# Redesigning an Antibody Fv Against a Bacterial C2H2-Type Domain-Containing Protein

The target is a C2H2-type domain-containing protein from Bacteria.

Target sequence: MYKCPVCGYKGLEAPPYESGSPSFEICPSCGTEFGYDDAETDHATLRHVWIEAGAKWWSSSTCPPPGWNPYEQLREAKLPSN

Starting antibody Fv, heavy and light variable domains: VH: EVQLQQSGPELVKPGASVKMSCKASGYTFKKSIIHWVKQKPGQGLEWIGYILIKDDDAKYNEKFKGKATLTSDKSSSTAYMELSSLTSEDSAVYYCARGRSLRYWGQGTLVTVSA VL: DIVMTQSPATLSVTPGDRVSLSCRASQSVGLAFHWYRQKSHESPRLLIKYASLLSSGIPSRFSGSGSGSDFTLSINSVEPEDVGVYYCQNYKDYPITFGSGTKLEIK

In silico complex, binder last:
Amino acid sequence: MYKCPVCGYKGLEAPPYESGSPSFEICPSCGTEFGYDDAETDHATLRHVWIEAGAKWWSSSTCPPPGWNPYEQLREAKLPSN
Amino acid sequence: EVQLQQSGPELVKPGASVKMSCKASGYTFKKSIIHWVKQKPGQGLEWIGYILIKDDDAKYNEKFKGKATLTSDKSSSTAYMELSSLTSEDSAVYYCARGRSLRYWGQGTLVTVSA
Amino acid sequence: DIVMTQSPATLSVTPGDRVSLSCRASQSVGLAFHWYRQKSHESPRLLIKYASLLSSGIPSRFSGSGSGSDFTLSINSVEPEDVGVYYCQNYKDYPITFGSGTKLEIK
């Protein structure tokens, strides 16, 4: 399992990038598609947008981990919450 | 280069159904999200829903539940929308669009519902 | 549903004018907000993403500002090819909603 560089979610099935090549995976937590959304917008900006929109769990098909808290996720990943 | 090619115009009668297609060019179709948007002639844009291709999972605007059905075929890189029980209110151009910021749009499919 | 209210409905201008288009959300959308332009007989085109970031290929005369519930699209010197209908969009919550549009036309 791999970590999302935008929101800190730790359950990605593939690394966002491998040898410079994007996975095109969509993070279920923040909804970022690697290789598309982050091609022209950096991860810090995408994180800020996600937080300002309420840091909501994005996926309707993947449930959040039990007890999921987006601010704890950010803190554990050592990412800014603001 | 991302391109979305939509099926041609449809002239249909009230009460019928229509199924339109949105064919994507690109490796990422299998993991992507395709949105569908309605625009009645001379009017604004109305979001119908999206389909997340990886999981074949669709989310609908409540206004279109029961009207629209979103499906996909990964092998042909094609998303589909079916509209049922057509009325004159369904006469519109229907667009598919890719991604969260809707950067790539198809050319639209004109549906005309006429007695 | 988040209601997006655009004003004015129509804006008639002369080439070279500086113009501003307004969009107000019925509740805060943070920065989950985009602007599109639709030319006659064409699909919408993404102009500005996340309130202020120009999409690839969009001229620098376009800019966006605002956050939360009040947003502005500015064109610092209108050109004839800017004619069309401009739509704002909420992407914070489902359903995704668009404003009713501002038609930009040349006198």

Every structure and every ranking described here was computed, not measured in a laboratory.

## H:Ser101Ile/H:Tyr104Trp/L:Ala32Pro/L:Lys49Arg

Residues are numbered sequentially along each chain; H: and L: mark the antibody's heavy and light chains, and residues without a prefix belong to the target. This mutant was predicted to bind worse than the starting design, which remained the running best. In CDR-H3, H:Ser101 had made only slight contact with Tyr36, and isoleucine made none. H:Trp104 still packed against Tyr36, as the tyrosine had, and L:Pro32 kept the marginal contacts of L:Ala32 with Val49 and Ala53. The framework mutation L:Lys49Arg preserved the salt bridge with Glu40 and the hydrogen bond to Thr41, and added packing and a hydrogen bond to the backbone of Glu40. Elsewhere, L:Leu31 gained a backbone hydrogen bond to Glu52, while H:Arg98 lost its backbone hydrogen bond to Tyr36 and L:Lys92 its packing on Ala53. Those two losses may have outweighed the gains, but four mutations came together and none can be singled out.

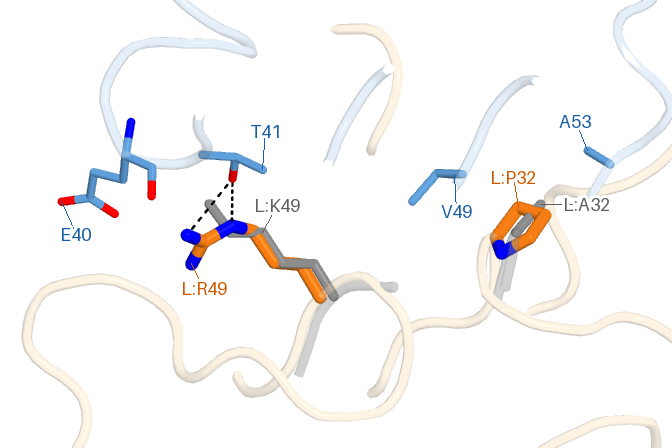
L:Lys49Arg and L:Ala32Pro near target residues Glu40, Thr41, Val49 and Ala53, with old side chains in gray, new ones in orange and the target's residues in blue. Only one of the repeated predictions is pictured each time, with dashes for its possible hydrogen bonds; the text goes by what most predictions agree on, which may be fewer bonds.

## H:Arg103Tyr/L:Ser56Gln

Pairing a CDR-H3 mutation with one in CDR-L2 gave a mutant that ranked worse in the predictions, so the starting design stayed in place. H:Arg103 had formed a salt bridge with Glu40; H:Tyr103 instead made a hydrogen bond to Asp37. L:Ser56 had reached Glu40 with a side-chain hydrogen bond, whereas L:Gln56 used its backbone and also packed on that residue. H:Arg98 again lost its backbone hydrogen bond to Tyr36. This was more an exchange of contacts than a plain loss, and it does not by itself explain the result.

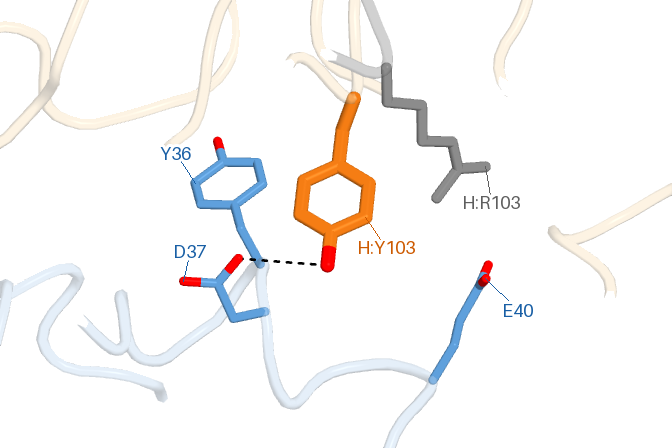
H:Arg103Tyr near target residues Tyr36, Asp37 and Glu40.

## H:Tyr50Phe/H:Arg103Tyr/L:Lys49Glu

The computed ranking fell far below that of the running best, which was kept. Before mutation, H:Tyr50 in CDR-H2 made slight contact with Ser60, H:Arg103 formed its salt bridge with Glu40, and L:Lys49 paired with Glu40 and hydrogen-bonded to Thr41. The mutant could not be placed on the target with any confidence, so its new contacts cannot be described. A likely contributor is L:Glu49, which would put a negative charge where a positive one had faced Glu40. The other two mutations may also have played a part.

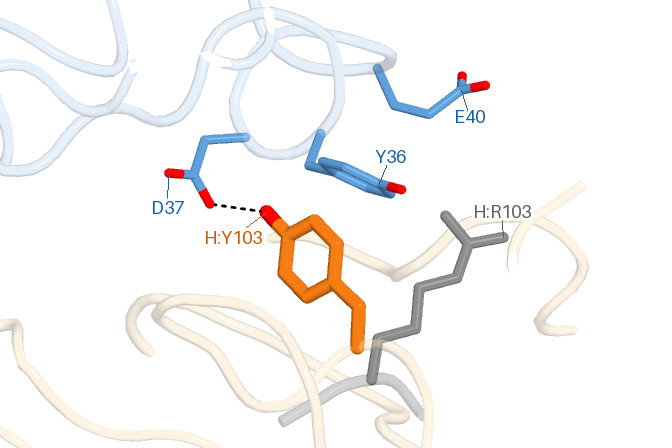
H:Arg103Tyr near target residues Tyr36, Asp37 and Glu40.

## H:Ser101Thr/H:Arg103Gly/L:Gly30Ala/L:Tyr94His

With these four mutations the predicted ranking was better, and the mutant became the running best. H:Thr101 formed a hydrogen bond to Tyr36, which H:Ser101 had only grazed. H:Gly103 gave up the arginine's salt bridge with Glu40 but made a backbone hydrogen bond to Tyr36. In CDR-L1, L:Ala30 packed on Glu52, where glycine had made only marginal contact. L:His94 lost the tyrosine's slight contact with Trp58. L:Ser56 added a backbone hydrogen bond to Glu40. The new hydrogen bonds to Tyr36 may have compensated for the missing salt bridge, though the share of each mutation is unknown.

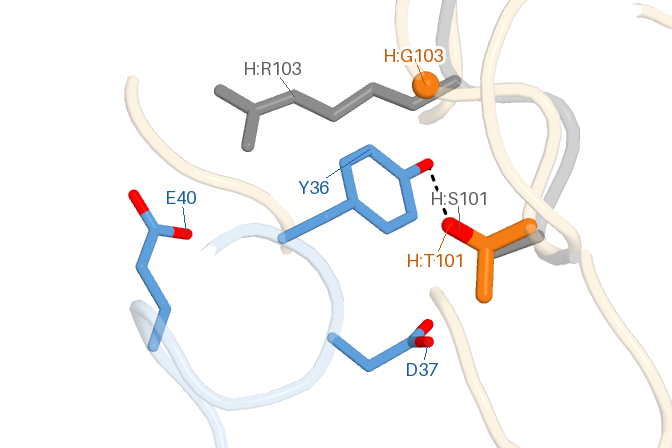
H:Arg103Gly and H:Ser101Thr near target residues Tyr36, Asp37 and Glu40.

## H:Tyr50Phe/H:Asp57Asn/H:Arg98Pro

This heavy-chain mutant ranked far worse by prediction and was not carried forward. In the running best, H:Arg98 of CDR-H3 formed a salt bridge with Glu33, packed on Tyr36 and made a backbone hydrogen bond to it. H:Asp57 of CDR-H2 hydrogen-bonded to Ser60 and packed on Ser61, while H:Tyr50 lightly touched Trp58 and Ser60. No trustworthy arrangement of the mutant complex emerged, leaving its contacts unknown. Proline carries no charge to pair with Glu33, which probably hurt, but the trial does not separate the three mutations.

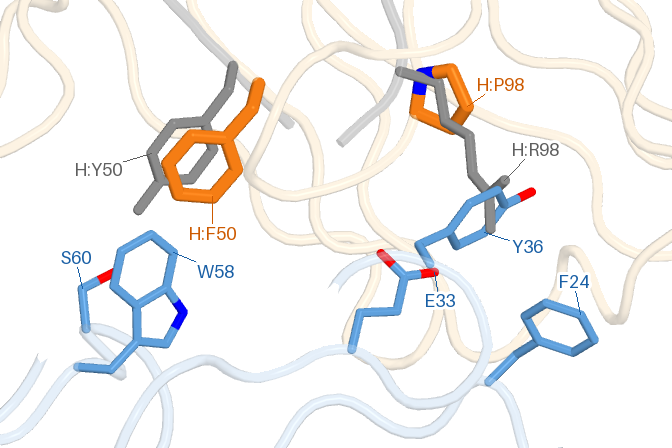
H:Arg98Pro and H:Tyr50Phe near target residues Phe24, Glu33, Tyr36, Trp58 and Ser60.

## H:Arg98Leu/H:Gly103Ala

Again the predicted ranking dropped far below the running best, which did not change. H:Arg98 had the same roles as before: a salt bridge with Glu33, and packing and a backbone hydrogen bond at Tyr36. H:Gly103 also held Tyr36 through its backbone. The model offered no reliable placement for the double mutant. Leucine, like proline, cannot replace arginine's charge opposite Glu33, a plausible reason for the drop, although H:Gly103Ala may have contributed.

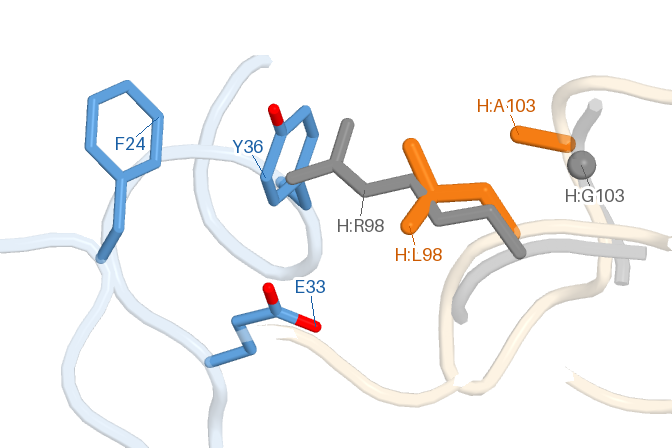
H:Arg98Leu and H:Gly103Ala near target residues Phe24, Glu33 and Tyr36.

## H:Leu102Trp/L:Ser56Asp

Far worse was the prediction for this mutant too, and the running best was retained. The larger H:Trp102 made no more than the slight contact with Tyr36 that leucine had made. L:Ser56 had held Glu40 through both backbone and side-chain hydrogen bonds; L:Asp56 lost both and packed there with a like charge close by. H:Arg98 also stopped packing on Tyr36, and H:Arg100 lost its salt bridge with Asp37. Repulsion between L:Asp56 and Glu40 is a reasonable inference, though H:Leu102Trp was not tested separately.

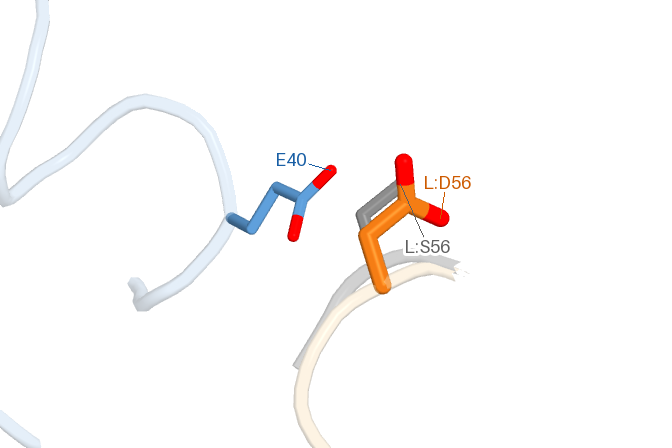
L:Ser56Asp near target residue Glu40.

## H:Ser32Met/L:Leu53Asn/L:Ser55Tyr/L:Lys92Met

This mutant was ranked far worse by computation, leaving the running best as it was. H:Met32 lost the serine's faint contacts with Ile26 and Glu33. L:Asn53 gained a hydrogen bond to Thr41, L:Tyr55 still only skimmed Glu40, and L:Met92 packed on Glu52 as well as Ala53. At unmutated positions, H:Asp57 gained a side-chain hydrogen bond to the backbone of Ser61, L:Lys49 packed on Glu40 and L:Tyr50 packed on Thr41. Against this, H:Arg100 lost its salt bridge with Asp37 and L:Lys49 its hydrogen bond to Thr41. So large a fall is not explained by these mixed contacts.

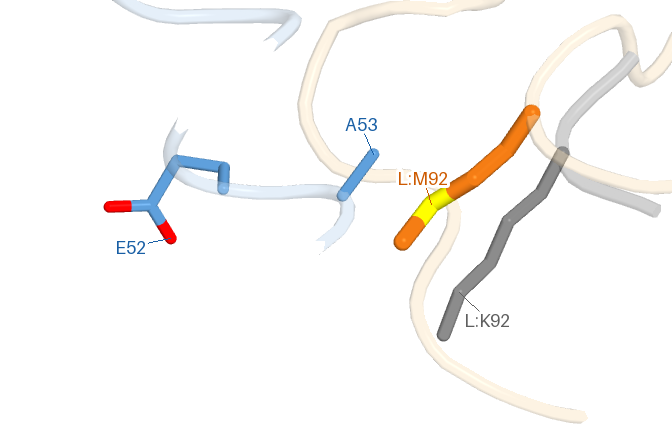
L:Lys92Met near target residues Glu52 and Ala53.

## H:Tyr27Lys/H:Arg100Asn/L:Leu31Ile

The predicted ranking was far worse, and the mutant was set aside. H:Tyr27 had packed on Phe24; H:Lys27 made no lasting contact. H:Arg100 had hydrogen-bonded to the backbone of Cys30 and both packed on and formed a salt bridge with Asp37. H:Asn100 hydrogen-bonded to the backbone of Gly31 and to Asp37, with packing but no salt bridge. L:Ile31 packed on His48 as well as Val49. H:Tyr50 gained packing on Trp58, H:Leu52 on Ile26 and L:Tyr50 on Thr41, while H:Asp55 lost its packing on Ser61 and H:Thr101 its hydrogen bond to Tyr36. Losing the aromatic partner of Phe24 and the charge facing Asp37 may together have cost more than was gained.

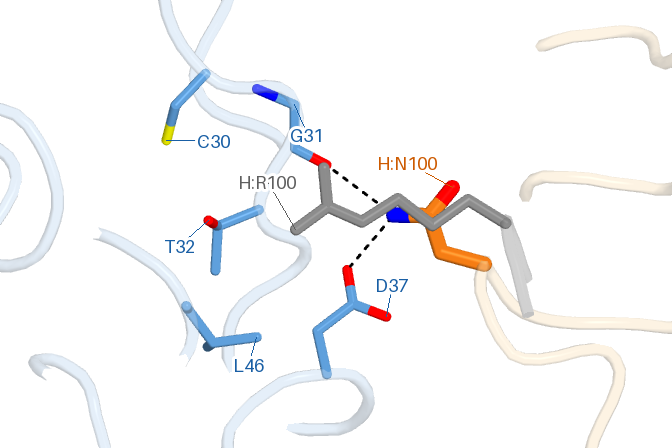
H:Arg100Asn near target residues Cys30, Gly31, Thr32, Asp37 and Leu46.

## H:Asp55Met/H:Asp57Leu/L:Ala30Trp

Computation placed this mutant far below the running best, which stood. H:Asp55 and H:Asp57 had hydrogen-bonded to Ser61 and Ser60 respectively, and both packed on Ser61. L:Ala30 had packed on Glu52. With no credible pose for the mutant, the fate of these contacts is unknown. Methionine and leucine side chains cannot form hydrogen bonds like those aspartate made to the serines, a probable handicap, but the bulky L:Trp30 cannot be excluded as a cause.

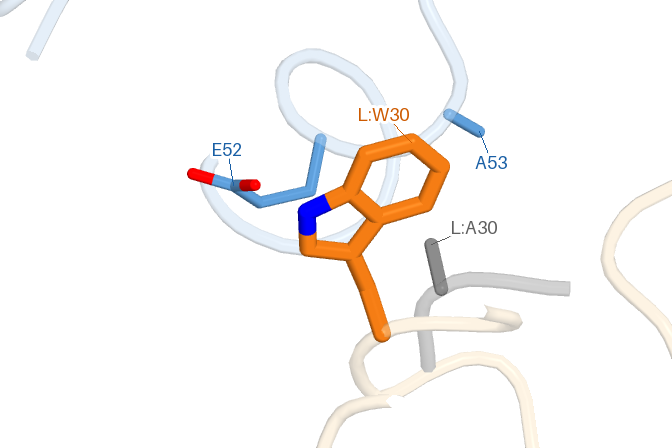
L:Ala30Trp near target residues Glu52 and Ala53.

## H:Thr28Asp/H:Asp57Tyr

Here the prediction was better, and the double mutant became the running best. H:Asp28 in CDR-H1 packed on Phe24, as threonine had. H:Tyr57 replaced aspartate's hydrogen bond to Ser60 with one from its side chain to the backbone of Ser60, and packed on both Ser60 and Ser61. H:Tyr50 also gained a hydrogen bond to Ser60. Tyrosine's larger yet still polar side chain may suit this serine-rich stretch, though H:Thr28Asp was changed at the same time.

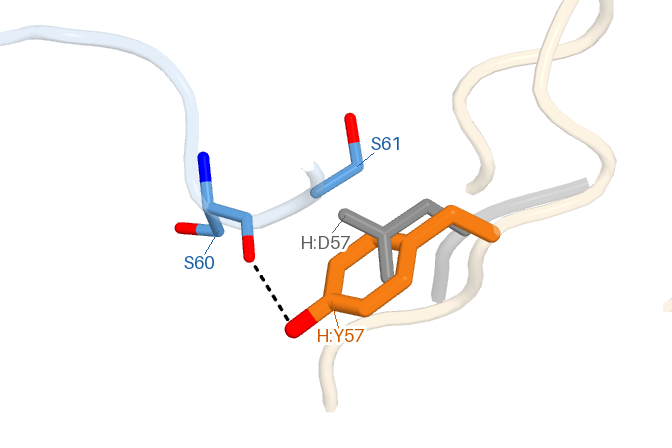
H:Asp57Tyr near target residues Ser60 and Ser61.

## H:Leu102Tyr/L:Ser56Lys

This pair was predicted to rank level with the running best, which was therefore kept. H:Tyr102 made a backbone hydrogen bond to Tyr36, where leucine had made only slight contact. L:Lys56 retained the serine's backbone hydrogen bond to Glu40 and added packing on it. Lysine's charge is compatible with Glu40, but no salt bridge formed, which may be why the extra contact brought no net benefit.

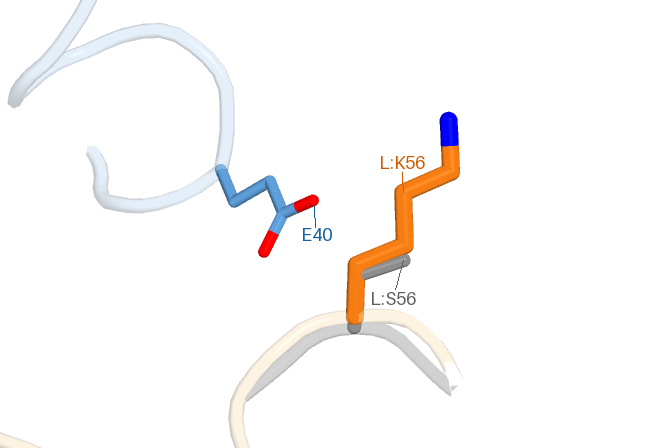
L:Ser56Lys near target residue Glu40.

## L:Lys49Asn/L:Ser56His

The light-chain double mutant was ranked worse in the modelling, and the running best held. L:Asn49 made no steady contact, so both the salt bridge with Glu40 and the hydrogen bond to Thr41 disappeared. L:His56 kept the backbone hydrogen bond to Glu40 and packed on it. L:Lys92 lost its packing on Ala53. Neutral asparagine cannot supply lysine's charge opposite Glu40, the likeliest reason for the decline, although L:Ser56His was present as well.

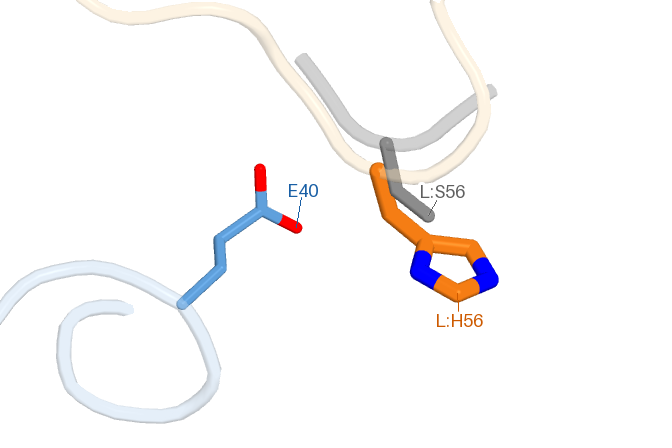
L:Ser56His near target residue Glu40.

## H:Leu52His/L:Ala32Ile/L:Ile96Ala

A better predicted ranking made this mutant the running best. H:His52 packed on Ile26 as well as Trp58, whereas leucine had packed only on Trp58. L:Ile32 packed on Ala53, which L:Ala32 had not steadily reached. Position L:96 had no lasting target contact before or after mutation. L:Ser56 gained packing on Glu40, while H:Tyr50 and H:Tyr57 lost their hydrogen bonds at Ser60. The greater size of L:Ile32 plausibly helped it reach Ala53, but the gain belongs to the set of three.

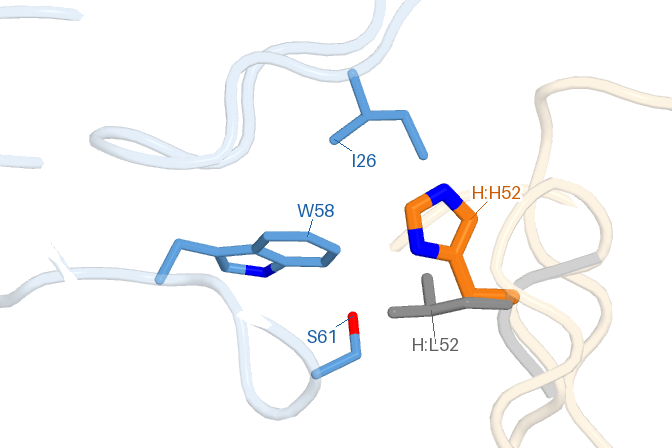
H:Leu52His near target residues Ile26, Trp58 and Ser61.

## H:Ser32His/L:Ser55Asp/L:Ser56Arg

The computed ranking was far worse, and the running best was unchanged. H:His32 kept a faint contact with Glu33 but lost the one with Ile26. L:Asp55 lost the serine's slight contact with Glu40. L:Arg56 packed on Glu40 but lost both hydrogen bonds that L:Ser56 had made to it. H:Tyr57 regained a side-chain hydrogen bond to the backbone of Ser60, yet H:His52 no longer packed on Trp58 and L:Lys49 lost its salt bridge with Glu40. Adding the negative L:Asp55 near Glu40 may have been unfavorable, though the three mutations cannot be separated.

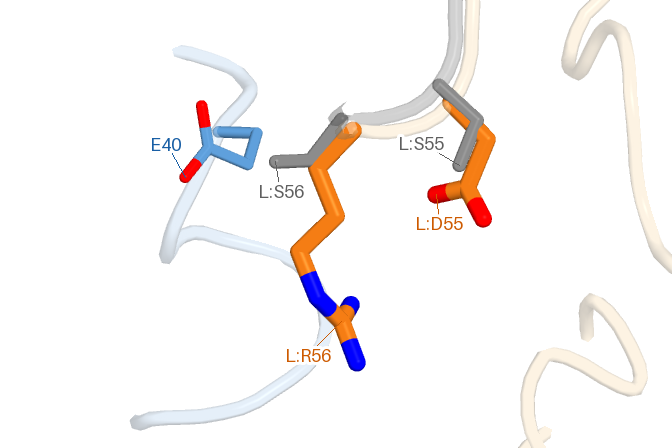
L:Ser56Arg and L:Ser55Asp near target residue Glu40.

## The Best Design

The overall best was the mutant that introduced H:Leu52His/L:Ala32Ile/L:Ile96Ala, on top of the two earlier sets of mutations carried forward. It was predicted to rank far better than the starting design.

Best design sequence: VH: EVQLQQSGPELVKPGASVKMSCKASGYDFKKSIIHWVKQKPGQGLEWIGYIHIKDDYAKYNEKFKGKATLTSDKSSSTAYMELSSLTSEDSAVYYCARGRTLGYWGQGTLVTVSA VL: DIVMTQSPATLSVTPGDRVSLSCRASQSVALIFHWYRQKSHESPRLLIKYASLLSSGIPSRFSGSGSGSDFTLSINSVEPEDVGVYYCQNYKDHPATFGSGTKLEIK

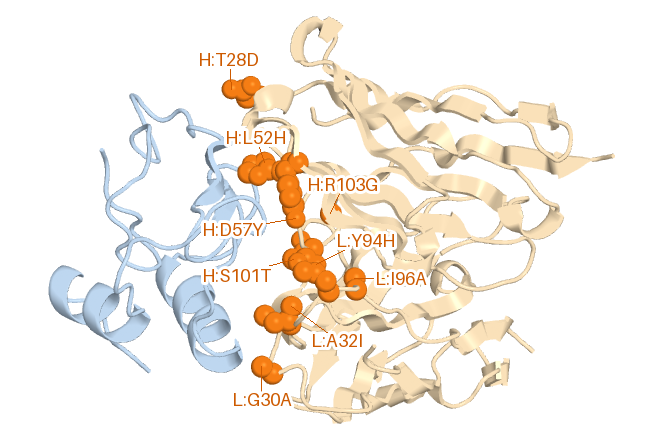
The whole complex, with the target in pale blue, the binder in pale orange and the side chains that differ from the starting design as orange spheres.

## What This Target Wants from a Binder

The predictions favor a heavy chain that combines aromatic packing with well-placed charge. H:Tyr27 packs on Phe24, while H:Ile33 and H:His52 cover Ile26 and Trp58. Near Ser60 and Ser61, they favor polar side chains able to pack: H:Asp55 and H:Tyr57.

In CDR-H3, positive charge matters most at H:Arg98, opposite Glu33, and H:Arg100, opposite Asp37. Every mutant that replaced either arginine ranked far worse, always with other mutations present. Around Tyr36, H:Thr101 and H:Gly103 came with an improvement, despite the loss of H:Arg103's salt bridge.

On the light chain, L:Lys49 suits Glu40 and Thr41. Arginine, asparagine and glutamate there all accompanied poorer rankings, glutamate's the poorest. L:Ser56 also serves Glu40 well: none of its replacements improved the ranking, and lysine's mutant merely drew level. Small L:Ala30 and nonpolar L:Ile32 suit the surface near Ala53.

The predictions advise against negative charge near Glu40, loss of the CDR-H3 arginines, and purely nonpolar side chains facing the serines. Because every trial combined mutations, these are preferences to test one position at a time, not settled rules.